# Editing an antibody Fv against FK506-binding protein 1B

The target is FK506-binding protein 1B from Eurotiomycetes.

Target sequence: MNPPQGVTKTILRPGNGRDSPHTGDTVIIDYTGYLYDDTRGENEYFMGTQFDTSQGRGPLKTEIGVGKVILGWDKGVQQMTLGEKAILTISSDNGYGKRGFPGLIPPDSGLVLYVCSPAG

Starting Fv, numbered sequentially along each chain: VH: QVQLVQSGAEVKKPGASVKVSCKASGYGFILFDFHWVRQAPGQGLEWMGYILHHNGVAKYNEKFRGKATMTSDTSASTAYMELSSLRSDDTAVYYCARASDTSWSFAYWGQGTTVTVSS VL: DIVMTQSPSTLSASVGDRVTITCKASQDLSDDVAWYQQKPGKAPKLLISDASKLQSGVPSRFSGSGSGTEFTLTISSLQPDDFATYFCQQTKTPLATFGQGTKLEIK

Computed backbone of the complex, before any changes:
């Protein structure tokens, strides 16, 4: 089963409900990324094999909405509010598509990002 | 906007080496691979290899193993390609390129660096 | 490994003509083919990805078709700006291979 088209956000902890990043804003976020795995099911948020994490490196600081990260990240993080913790479920074409990323992400992989806005 | 800006033209004698740079901007450098493509005068395009910036691993077209060395400096968002033991048939335009977000098509290209090897 | 054979090598045509350039692959690529335009002294410009997906800013007179092992680039009504060299590329793997190129010249 493939993830829904685009980016689907599942809120684990609500943010302040009003302060979302605008295009070009710098955000500071903690994340862990997983391959989408339909055998894990909804209760595990379809989290498969981990491919990346900010754990041990400190939060990611990046401009958002400007293509410095994959499209699904740009779209999903812009929909988060300050202090929010969420799962972003990303279809393949909002990630790396049919190319994938050598050694980390197979072709046509959906992605699941566990994201926490650090100022919450 | 994604931009790849290459170092300027080089004229070298046989036996010398040259290091071409390609500075990226407008995207997360570490999130994408970098490719190098050669075009000899009047000839087609020839893929030389790619480098993955997060771990420094390079994959070479076998034709260029031992000739080309690809490296990167993630703090400067810059990739490098060094050509060693230059010969006259290394005369070419050398391009850096980045694949599209979701396919191996090359959506972004540097302007090219002409390397001329002559005695 | 994947060989791309492009034809013709040179194509002479007039403004307003419909032209077709063919690329054959040594193995099944599904739709994993890109097409590029290159003008003298310039980097290649991506026109078409995934065999038929027109890139942003590329005129609609350009179209791509094909799947499997045979692919075509078509220019429906040739304009003066279209005289250039065209390349196909397999995009199935990151180990890119290009066709030999087709030089499109004014008749």
């Amino acid at each position: 089963m493939n993830p829904p088209q685009g980016v689907t956000k599942t809120i684990l902890r609500p943010g302040n409900g009003r302060d979302s990043p605008h295009t070009g804003d710098t955000v500071i976020i903690d994340y862990t990324g997983y391959l989408y795995d339909d055998t894990r099911g909804e209760n595990e948020y379809f989290m498969g094999t981990q491919f990346d994490t900010s754990q041990g490196r400190g939060p990611l600081k990046t401009e958002i909405g400007v293509g410095k990260v994959i499209l699904g990240w740009d779209k999903g993080v812009q929909q988060m509010t300050l202090g929010e913790k969420a799962i972003l479920t990303i279809s393949s074409d909002n990630g790396y598509g049919k190319r994938g990323f050598p050694g980390l992400i197979p072709p046509d992989s959906g992605l699941v990002l566990y994201v926490c806005s650090p100022a919450g | 906007q994604v931009q790849l800006v290459q170092s300027g033209a080089e004229v070298k004698k046989p036996g010398a080496s040259v290091k071409v740079s390609c500075k990226a901007s407008g995207y997360g450098f570490i999130l994408f691979d970098f490719h190098w493509v050669r075009q000899a005068p009047g000839q087609g395009l020839e893929w030389m290899g790619y480098i993955l910036h997060h771990n420094g691993v390079a994959k070479y077209n076998e034709k260029f193993r031992g000739k080309a060395t690809m490296t990167s400096d993630t703090s400067a968002s810059t990739a490098y390609m060094e050509l060693s033991s230059l010969r006259s048939d290394d005369t070419a335009v050398y391009y850096c390129a980045r694949a599209s977000d979701t396919s191996w098509s090359f959506a972004y290209w540097g302007q090219g660096t002409t390397v001329t090897v002559s005695s | 490994d994947i060989v791309m054979t492009q034809s013709p090598s040179t194509l002479s045509a007039s403004v307003g003509d419909r032209v077709t350039i063919t690329c054959k692959a040594s193995q099944d690529l599904s739709d994993d083919v890109a097409w590029y335009q290159q003008k003298p002294g310039k980097a290649p410009k991506l026109l078409i990805s995934d065999a038929s997906k027109l890139q942003s800013g590329v005129p609609s007179r350009f179209s791509g078709s094909g799947s499997g092992t045979e692919f075509t680039l078509t220019i429906s009504s040739l304009q003066p700006d279209d005289f250039a060299t065209y390349f196909c590329q397999q995009t199935k793997t990151p180990l890119a291979t290009f066709g030999q190129g087709t030089k499109l010249e004014i008749k």

All structures and binding effects described here come from calculation rather than experiment.

## CDR-H3 beside the target's Lys98 and Arg99

The first design makes the edit VH T102D. In the starting Fv, which serves as the parent, VH Thr102 rests against target Tyr96 and Gly97, and its backbone forms hydrogen bonds with that of Lys98 and Arg99. Predicted affinity is far lower, and the edit is dropped. No reliable complex emerges, but a plausible reason is that aspartate gives up too much contact with water in this close-packed spot.

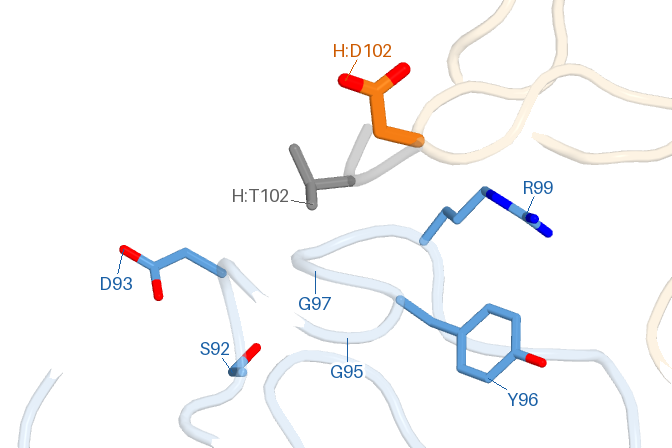
VH T102D near target Tyr96, Gly97 and Arg99, with the old side chain gray, the new one orange and target residues blue. Here and below, any dashes link polar atoms that lie close in one sampled model; a bond that most other predictions lack is treated as absent in the text.

Next door, VH S103D replaces a serine that only grazes target Arg99. The edit is predicted to boost binding, and this design becomes the parent. The aspartate also only grazes Arg99, so the direct contacts do not explain the gain.

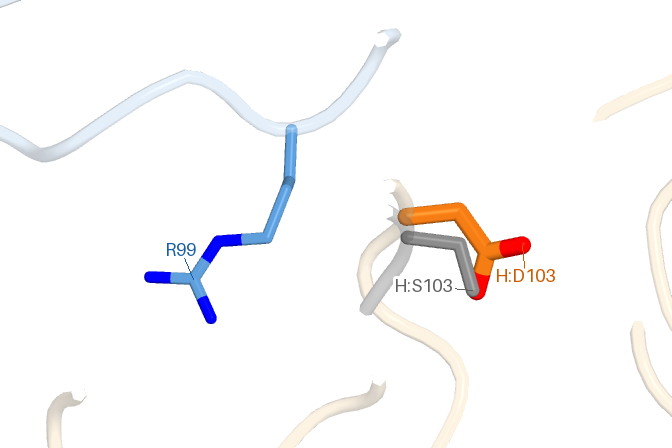
VH S103D beside target Arg99.

## CDR-H2 and the patch around target Phe101

VH Y50T shortens a tyrosine that lies against target Pro102. The design is a much poorer predicted binder, so the parent stays. The variant cannot be placed on the target with confidence. Aromatic rings pack well against proline, and threonine is probably too short to supply that surface.

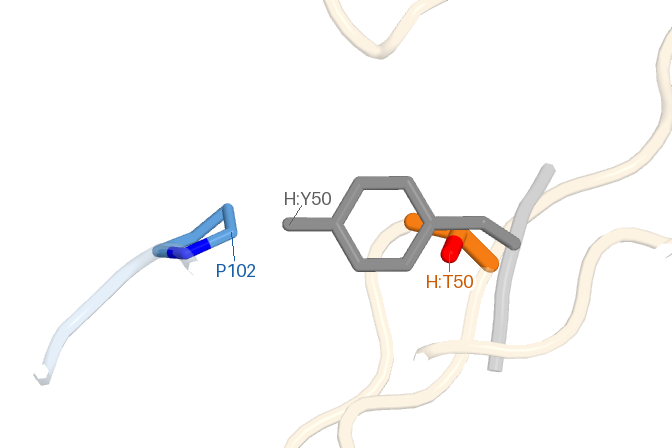
VH Y50T with target Pro102.

In the same loop, VH H54L exchanges a histidine that leans on target Phe101. The calculation strongly disfavors it, and the histidine is kept. The leucine touches target Asp52, Phe101 and Leu104, while VH Ile30 picks up target Arg57, so the loss is not evident from the contacts. One possibility is that a wholly nonpolar side chain is a poor neighbor for the charge on Asp52.

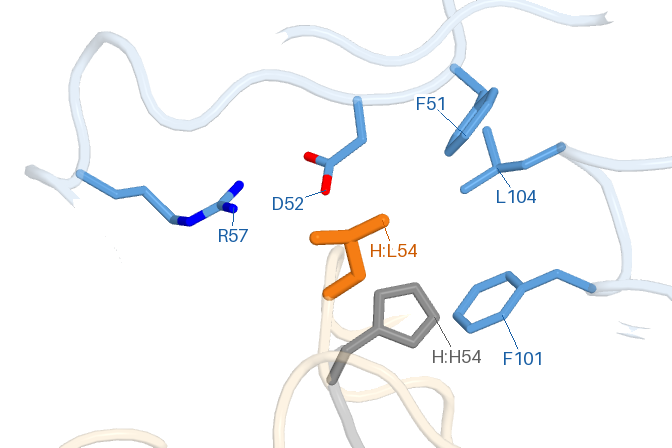
VH H54L among target Asp52, Arg57, Phe101 and Leu104.

## CDR-H1 and the partners of target Lys98 and Arg99

The next design combines VH Y27G/L31M with VL D32P. In the parent, VH Tyr27 brushes target Gly67 and Lys68, VH Leu31 touches target Val69 and makes a backbone hydrogen bond to Tyr96, and VL Asp32 forms a salt bridge with target Lys98. Predicted affinity is essentially unchanged, and the parent is retained.

The Fv does shift, however. VH Met31 keeps the hydrogen bond and settles among target Phe51, Phe101, Leu104 and Ile105, while VH Val2 reaches target Lys68. VH Gly27 makes only glancing contacts, VL Pro32 has no steady partner, and VH Phe32 and Tyr50 lose their packing. New hydrophobic contact may roughly offset these losses.

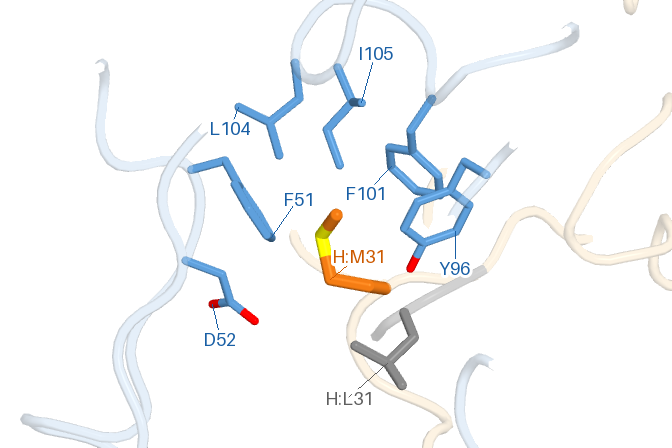
VH L31M near target Phe51, Phe101, Leu104 and Ile105, with the old binder laid onto the new pose.

VH W104Y comes together with VL D32R/D50T. The tryptophan lies across target Arg99 and Pro102 and donates a hydrogen bond to the Arg99 backbone, while both VL aspartates pair with target Lys98. This design is predicted to bind far more weakly and is set aside. Its binding geometry is uncertain. Removing acids and putting an arginine near Lys98 probably hurts, though the smaller ring at VH 104 could also contribute.

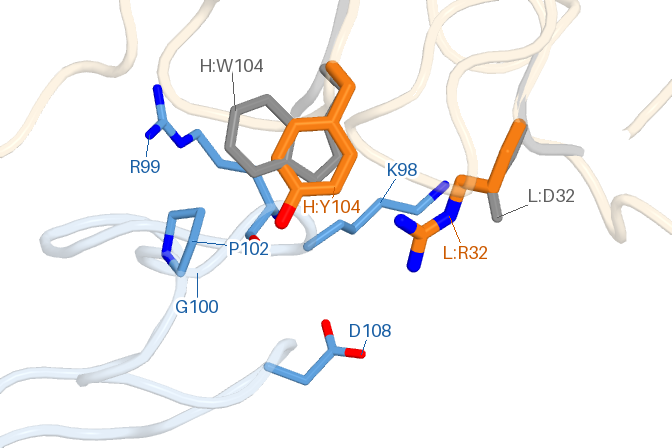
VH W104Y and VL D32R near target Lys98, Arg99 and Pro102, with the variant laid onto the parent's pose.

VH D33E lengthens an acid that forms a salt bridge with target Arg99. The calculation favors the edit, and it is carried forward. VH Glu33 makes the same bridge, and its extra methylene may let the charges meet at a more comfortable distance or angle.

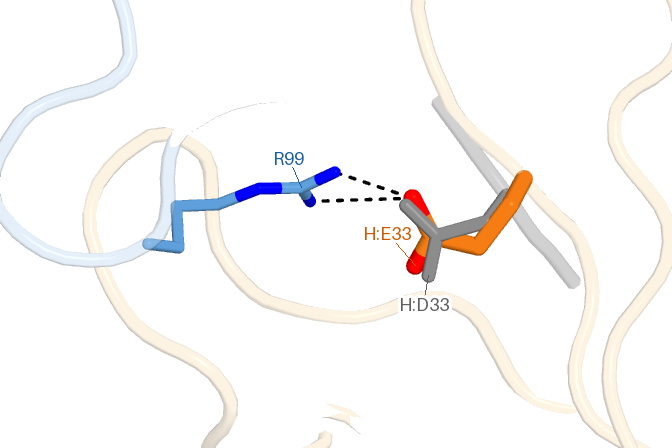
VH D33E with target Arg99.

VH I30E/L52M/W104D touches all three heavy-chain loops. VH Ile30 skims target Phe101, VH Leu52 sits against Phe101 and Pro102, and VH Trp104 covers Arg99 and Pro102. Predicted affinity falls sharply, leaving the parent in place. The calculation finds no dependable arrangement. Trading a broad ring for a small acid is a likely cost, but this design cannot separate the three edits.

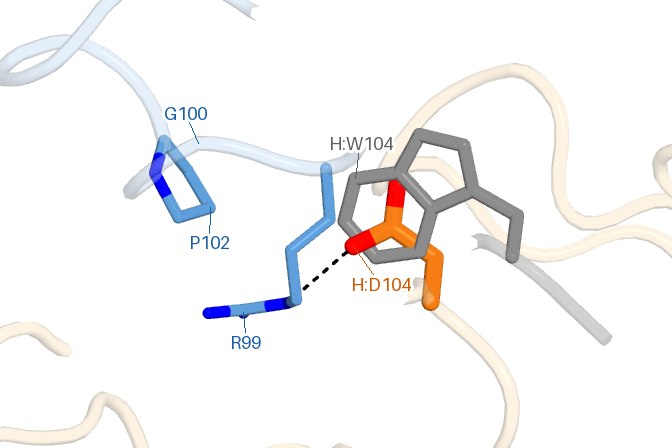
VH W104D beside target Arg99, Gly100 and Pro102.

## CDR-H3 positions 101 and 103

VH F32Y/D101R/D103S pairs two new substitutions with a return to serine at 103. In the parent, VH Phe32 packs against target Tyr96, VH Asp101 lightly touches target Gly95, Tyr96 and Arg99, and VH Asp103 now rests on target Lys98. The result is a better predicted binder and becomes the parent.

VH Arg101 reaches target Ile70 and Leu71 and hydrogen-bonds to the backbone of Asp93 and Gly95. VH Tyr32 and Ser103 make only faint contacts, and hydrogen bonds from VH Thr102 to target Lys98 and from VH Trp104 to target Arg99 disappear. Arginine's reach may outweigh these losses, although its effect is not isolated.

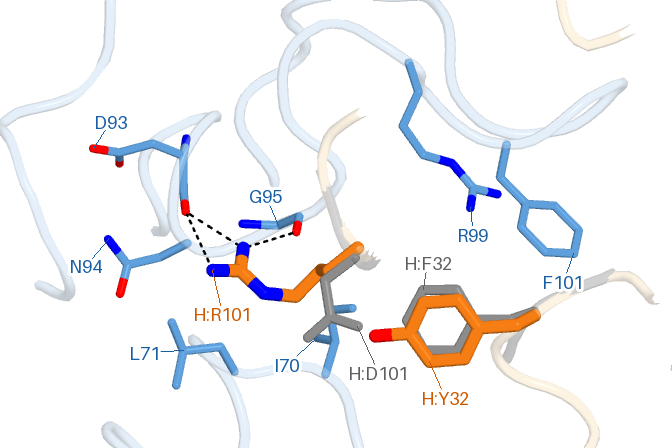
VH F32Y/D101R with target Ile70, Leu71, Asp93, Gly95 and Phe101.

VH S103D is now applied to this parent, where the serine again just brushes target Arg99. This time the edit is predicted to diminish binding, and serine stays. The aspartate lies against target Lys98, and VH Thr102 regains its backbone hydrogen bond to that residue, so the contacts do not account for the decline. The edit's value appears to depend on the surrounding sequence.

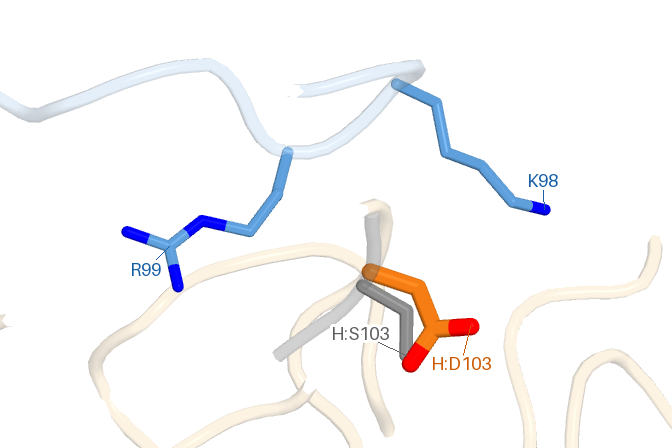
VH S103D near target Lys98 and Arg99.

## CDR-H1 along the target's Gly67 to Ile70 loop

VH G28S adds a side chain to a glycine whose backbone hydrogen-bonds to that of target Gly67. Predicted affinity is lower, and the parent is unchanged. The serine's backbone pairs with target Lys68 instead. That swap is no obvious penalty, but this version of the loop may accommodate glycine more easily.

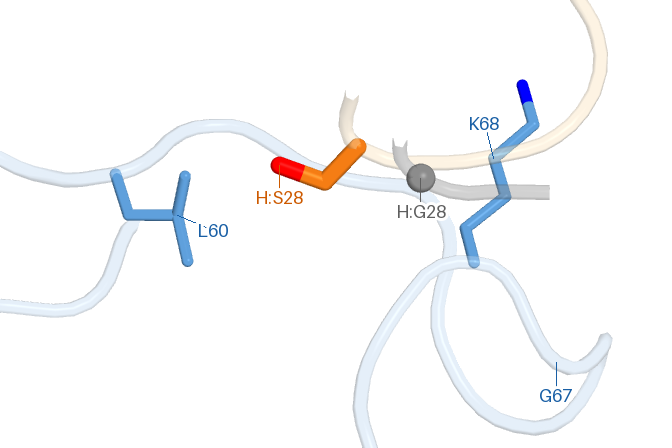
VH G28S near target Leu60, Gly67 and Lys68.

Another design joins VH L31H/A99M to VL D31E. VH Leu31 contacts target Val69 and Tyr96, VH Ala99 scarcely reaches target Arg99, and VL Asp31 pairs with target Lys98. The combination is heavily disfavored by the calculation and is discarded. With no trustworthy structure, the cause is open: a polar ring replacing leucine, crowding by methionine or an altered salt bridge could each matter.

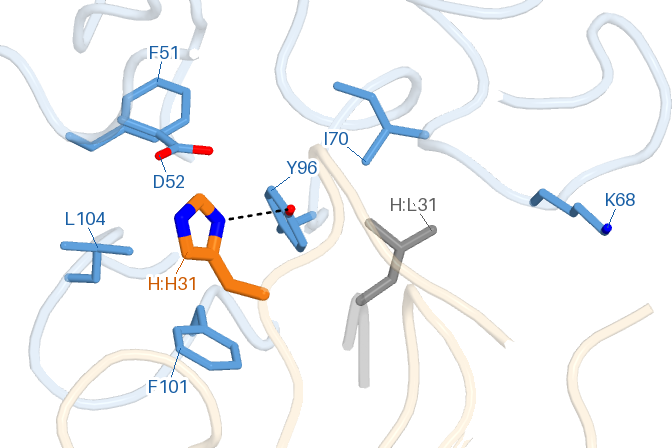
VH L31H among target Phe51, Tyr96, Phe101 and Leu104.

VH G28S/F29G/R101D revisits serine at 28, removes the neighboring ring and restores aspartate at 101. VH Gly28 bonds to the target's Gly67 backbone, VH Phe29 has no lasting target contact, and VH Arg101 engages target Ile70, Leu71, Asp93 and Gly95. This design is predicted to bind more tightly and takes over as the parent.

VH Ser28 now hydrogen-bonds to target Thr62 and lies against Lys68, pairing with its backbone. VH Tyr27 gains packing with target Lys68 and Val69, and VH Ile30 with Arg57, while VH Asp101 still touches Ile70. VH Leu31 gives up Val69 and its hydrogen bond to Tyr96, and VH Tyr50 leaves Pro102. Since G28S alone is disfavored, glycine at VH 29 may let the loop resettle around the serine, though R101D could share the credit.

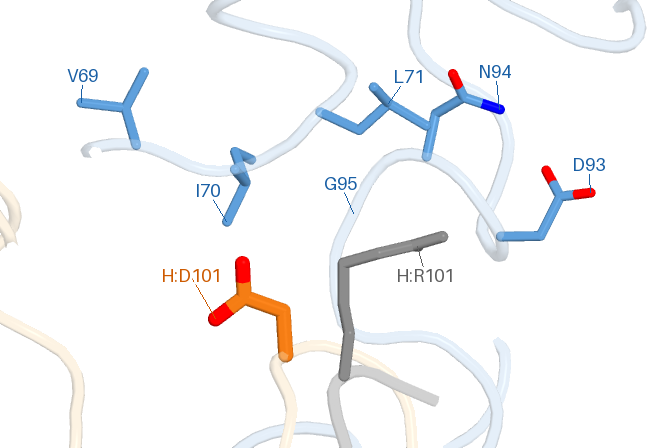
VH R101D with target Ile70, Leu71, Asp93 and Gly95.

## The target's Lys98 to Leu104 stretch

VH L31H/D101E is combined with VL D50F. VH Leu31 now nestles among target Phe51, Tyr96, Phe101 and Leu104, VH Asp101 touches target Ile70, and VL Asp50 bridges to target Lys98. The design is a poorer predicted binder and is not kept.

VH His31 contacts target Asp52, Phe101 and Leu104 but no longer packs against Phe51 or Tyr96, and VH His54 loses Leu104. VH Glu101 stays on Ile70, while VL Phe50 hardly meets Lys98. Both the reduced aromatic packing and the missing salt bridge are plausible costs.

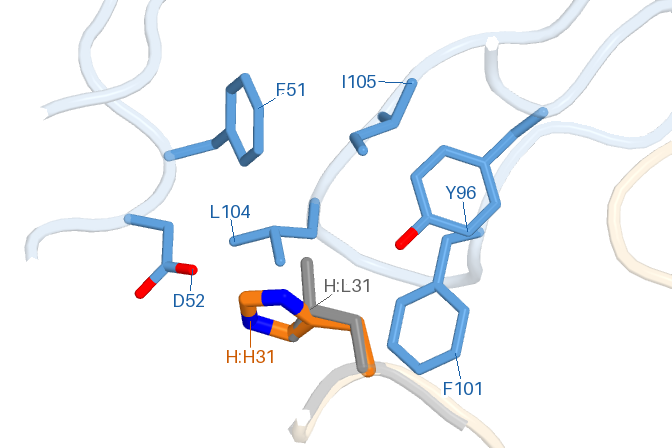
VH L31H with target Phe51, Asp52, Tyr96, Phe101 and Leu104.

VH E33R/L52P with VL D32E alters the VH acid paired with target Arg99, the leucine on target Phe101 and Pro102, and a VL acid paired with target Lys98. Together the edits are predicted to diminish binding greatly, and none is adopted. No convincing complex is found. An arginine facing Arg99 would be expected to repel it, and proline may distort CDR-H2.

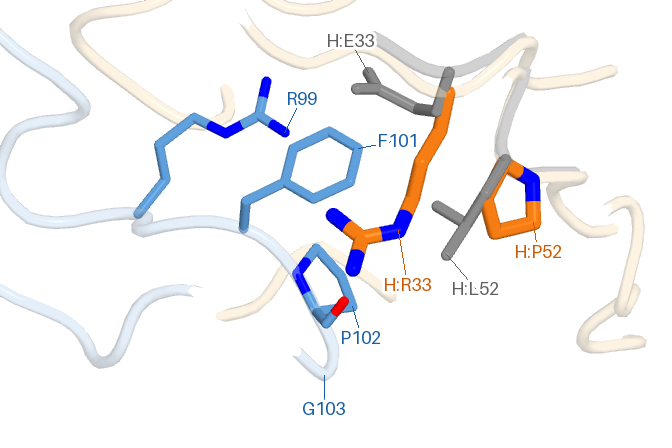
VH E33R/L52P near target Arg99, Phe101 and Pro102, with the variant laid onto the parent's pose.

VH S28D/Y32H/E33T changes the serine bonded to target Thr62 and Lys68, a tyrosine at the edge of target Phe101, and the glutamate paired with target Arg99. Predicted affinity is much lower, so the parent stands. VH Asp28 preserves the serine's hydrogen bonds, VH His32 remains peripheral, and VH Thr33 packs against target Phe101. Losing the salt bridge is the likeliest cause, even though VH Asp101 gains a backbone hydrogen bond to Arg99, but the edits are not tested separately.

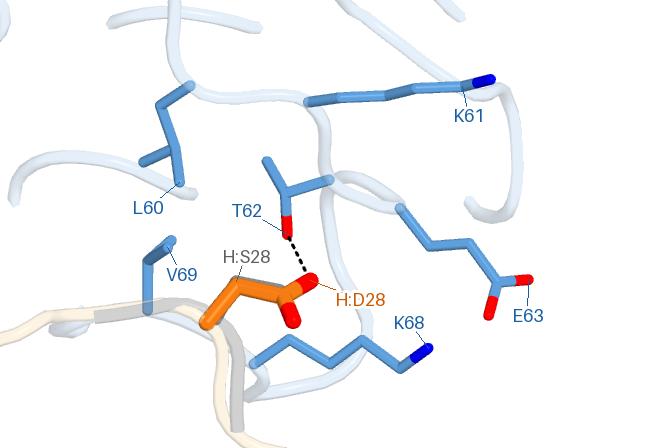
VH S28D near target Thr62, Glu63 and Lys68.

VH W104D, on its own, replaces the tryptophan spread over target Arg99 and Pro102. The design is predicted to bind much more weakly, and tryptophan is retained. The variant's placement is too uncertain to assign contacts. An acid near Arg99 apparently cannot substitute for a broad ring that packs against both arginine and proline.

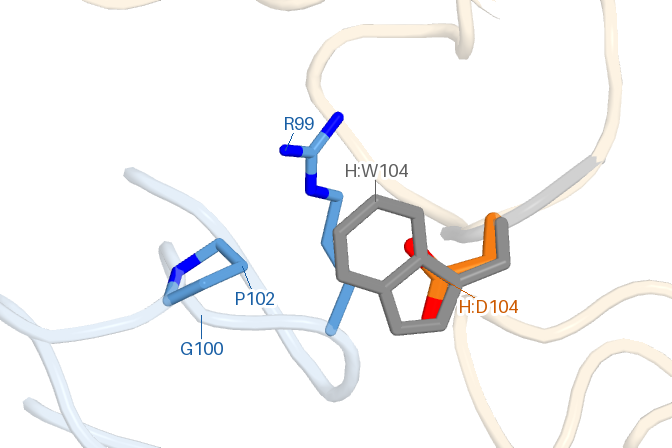
VH W104D near target Arg99, Gly100 and Pro102, with the variant laid onto the parent's pose.

## The whole interface

The best design is the parent produced by VH G28S/F29G/R101D. Its predicted affinity is far higher than the starting Fv's, and its interface is modelled with confidence. Because VH 101 and 103 return to their original residues, the net change is VH G28S/F29G/F32Y/D33E, all in CDR-H1.

Final Fv: VH: QVQLVQSGAEVKKPGASVKVSCKASGYSGILYEFHWVRQAPGQGLEWMGYILHHNGVAKYNEKFRGKATMTSDTSASTAYMELSSLRSDDTAVYYCARASDTSWSFAYWGQGTTVTVSS VL: DIVMTQSPSTLSASVGDRVTITCKASQDLSDDVAWYQQKPGKAPKLLISDASKLQSGVPSRFSGSGSGTEFTLTISSLQPDDFATYFCQQTKTPLATFGQGTKLEIK

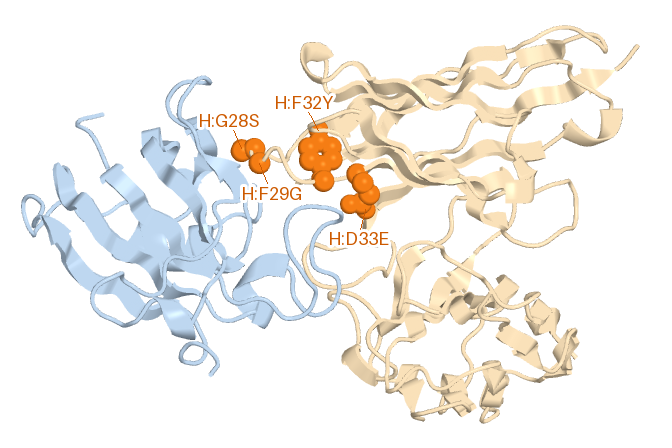
The final complex, with the target pale blue, the binder pale orange and side chains that differ from the start shown as orange spheres.

The predictions favor a binder that meets the target's basic loop with acids. VL Asp31, Asp32 and Asp50 surround target Lys98, and VH 33 pairs with target Arg99, where glutamate is preferred to aspartate. VH Ser100 and Thr102 add backbone hydrogen bonds along the same stretch.

The neighboring hydrophobic surface calls for rings and nonpolar side chains: VH Trp104 over target Arg99 and Pro102, VH Leu52 on Phe101 and Pro102, VH His54 on Phe101 and Leu104, and VH Leu31 among Phe51, Tyr96, Phe101 and Leu104. Near target Thr62 and Lys68, VH Ser28 is favored only in the design that also brings VH Gly29 and Asp101. The choice between serine and aspartate at VH 103 likewise depends on context.

The clearest edits to avoid are VH T102D, Y50T, H54L and W104D, each strongly disfavored alone. Designs that remove acids facing target Lys98 or Arg99 never improve predicted binding, though all of them carry other edits too. Overall, the calculation favors keeping the charge pairs and ring packing intact while adjusting how CDR-H1 lies against the target.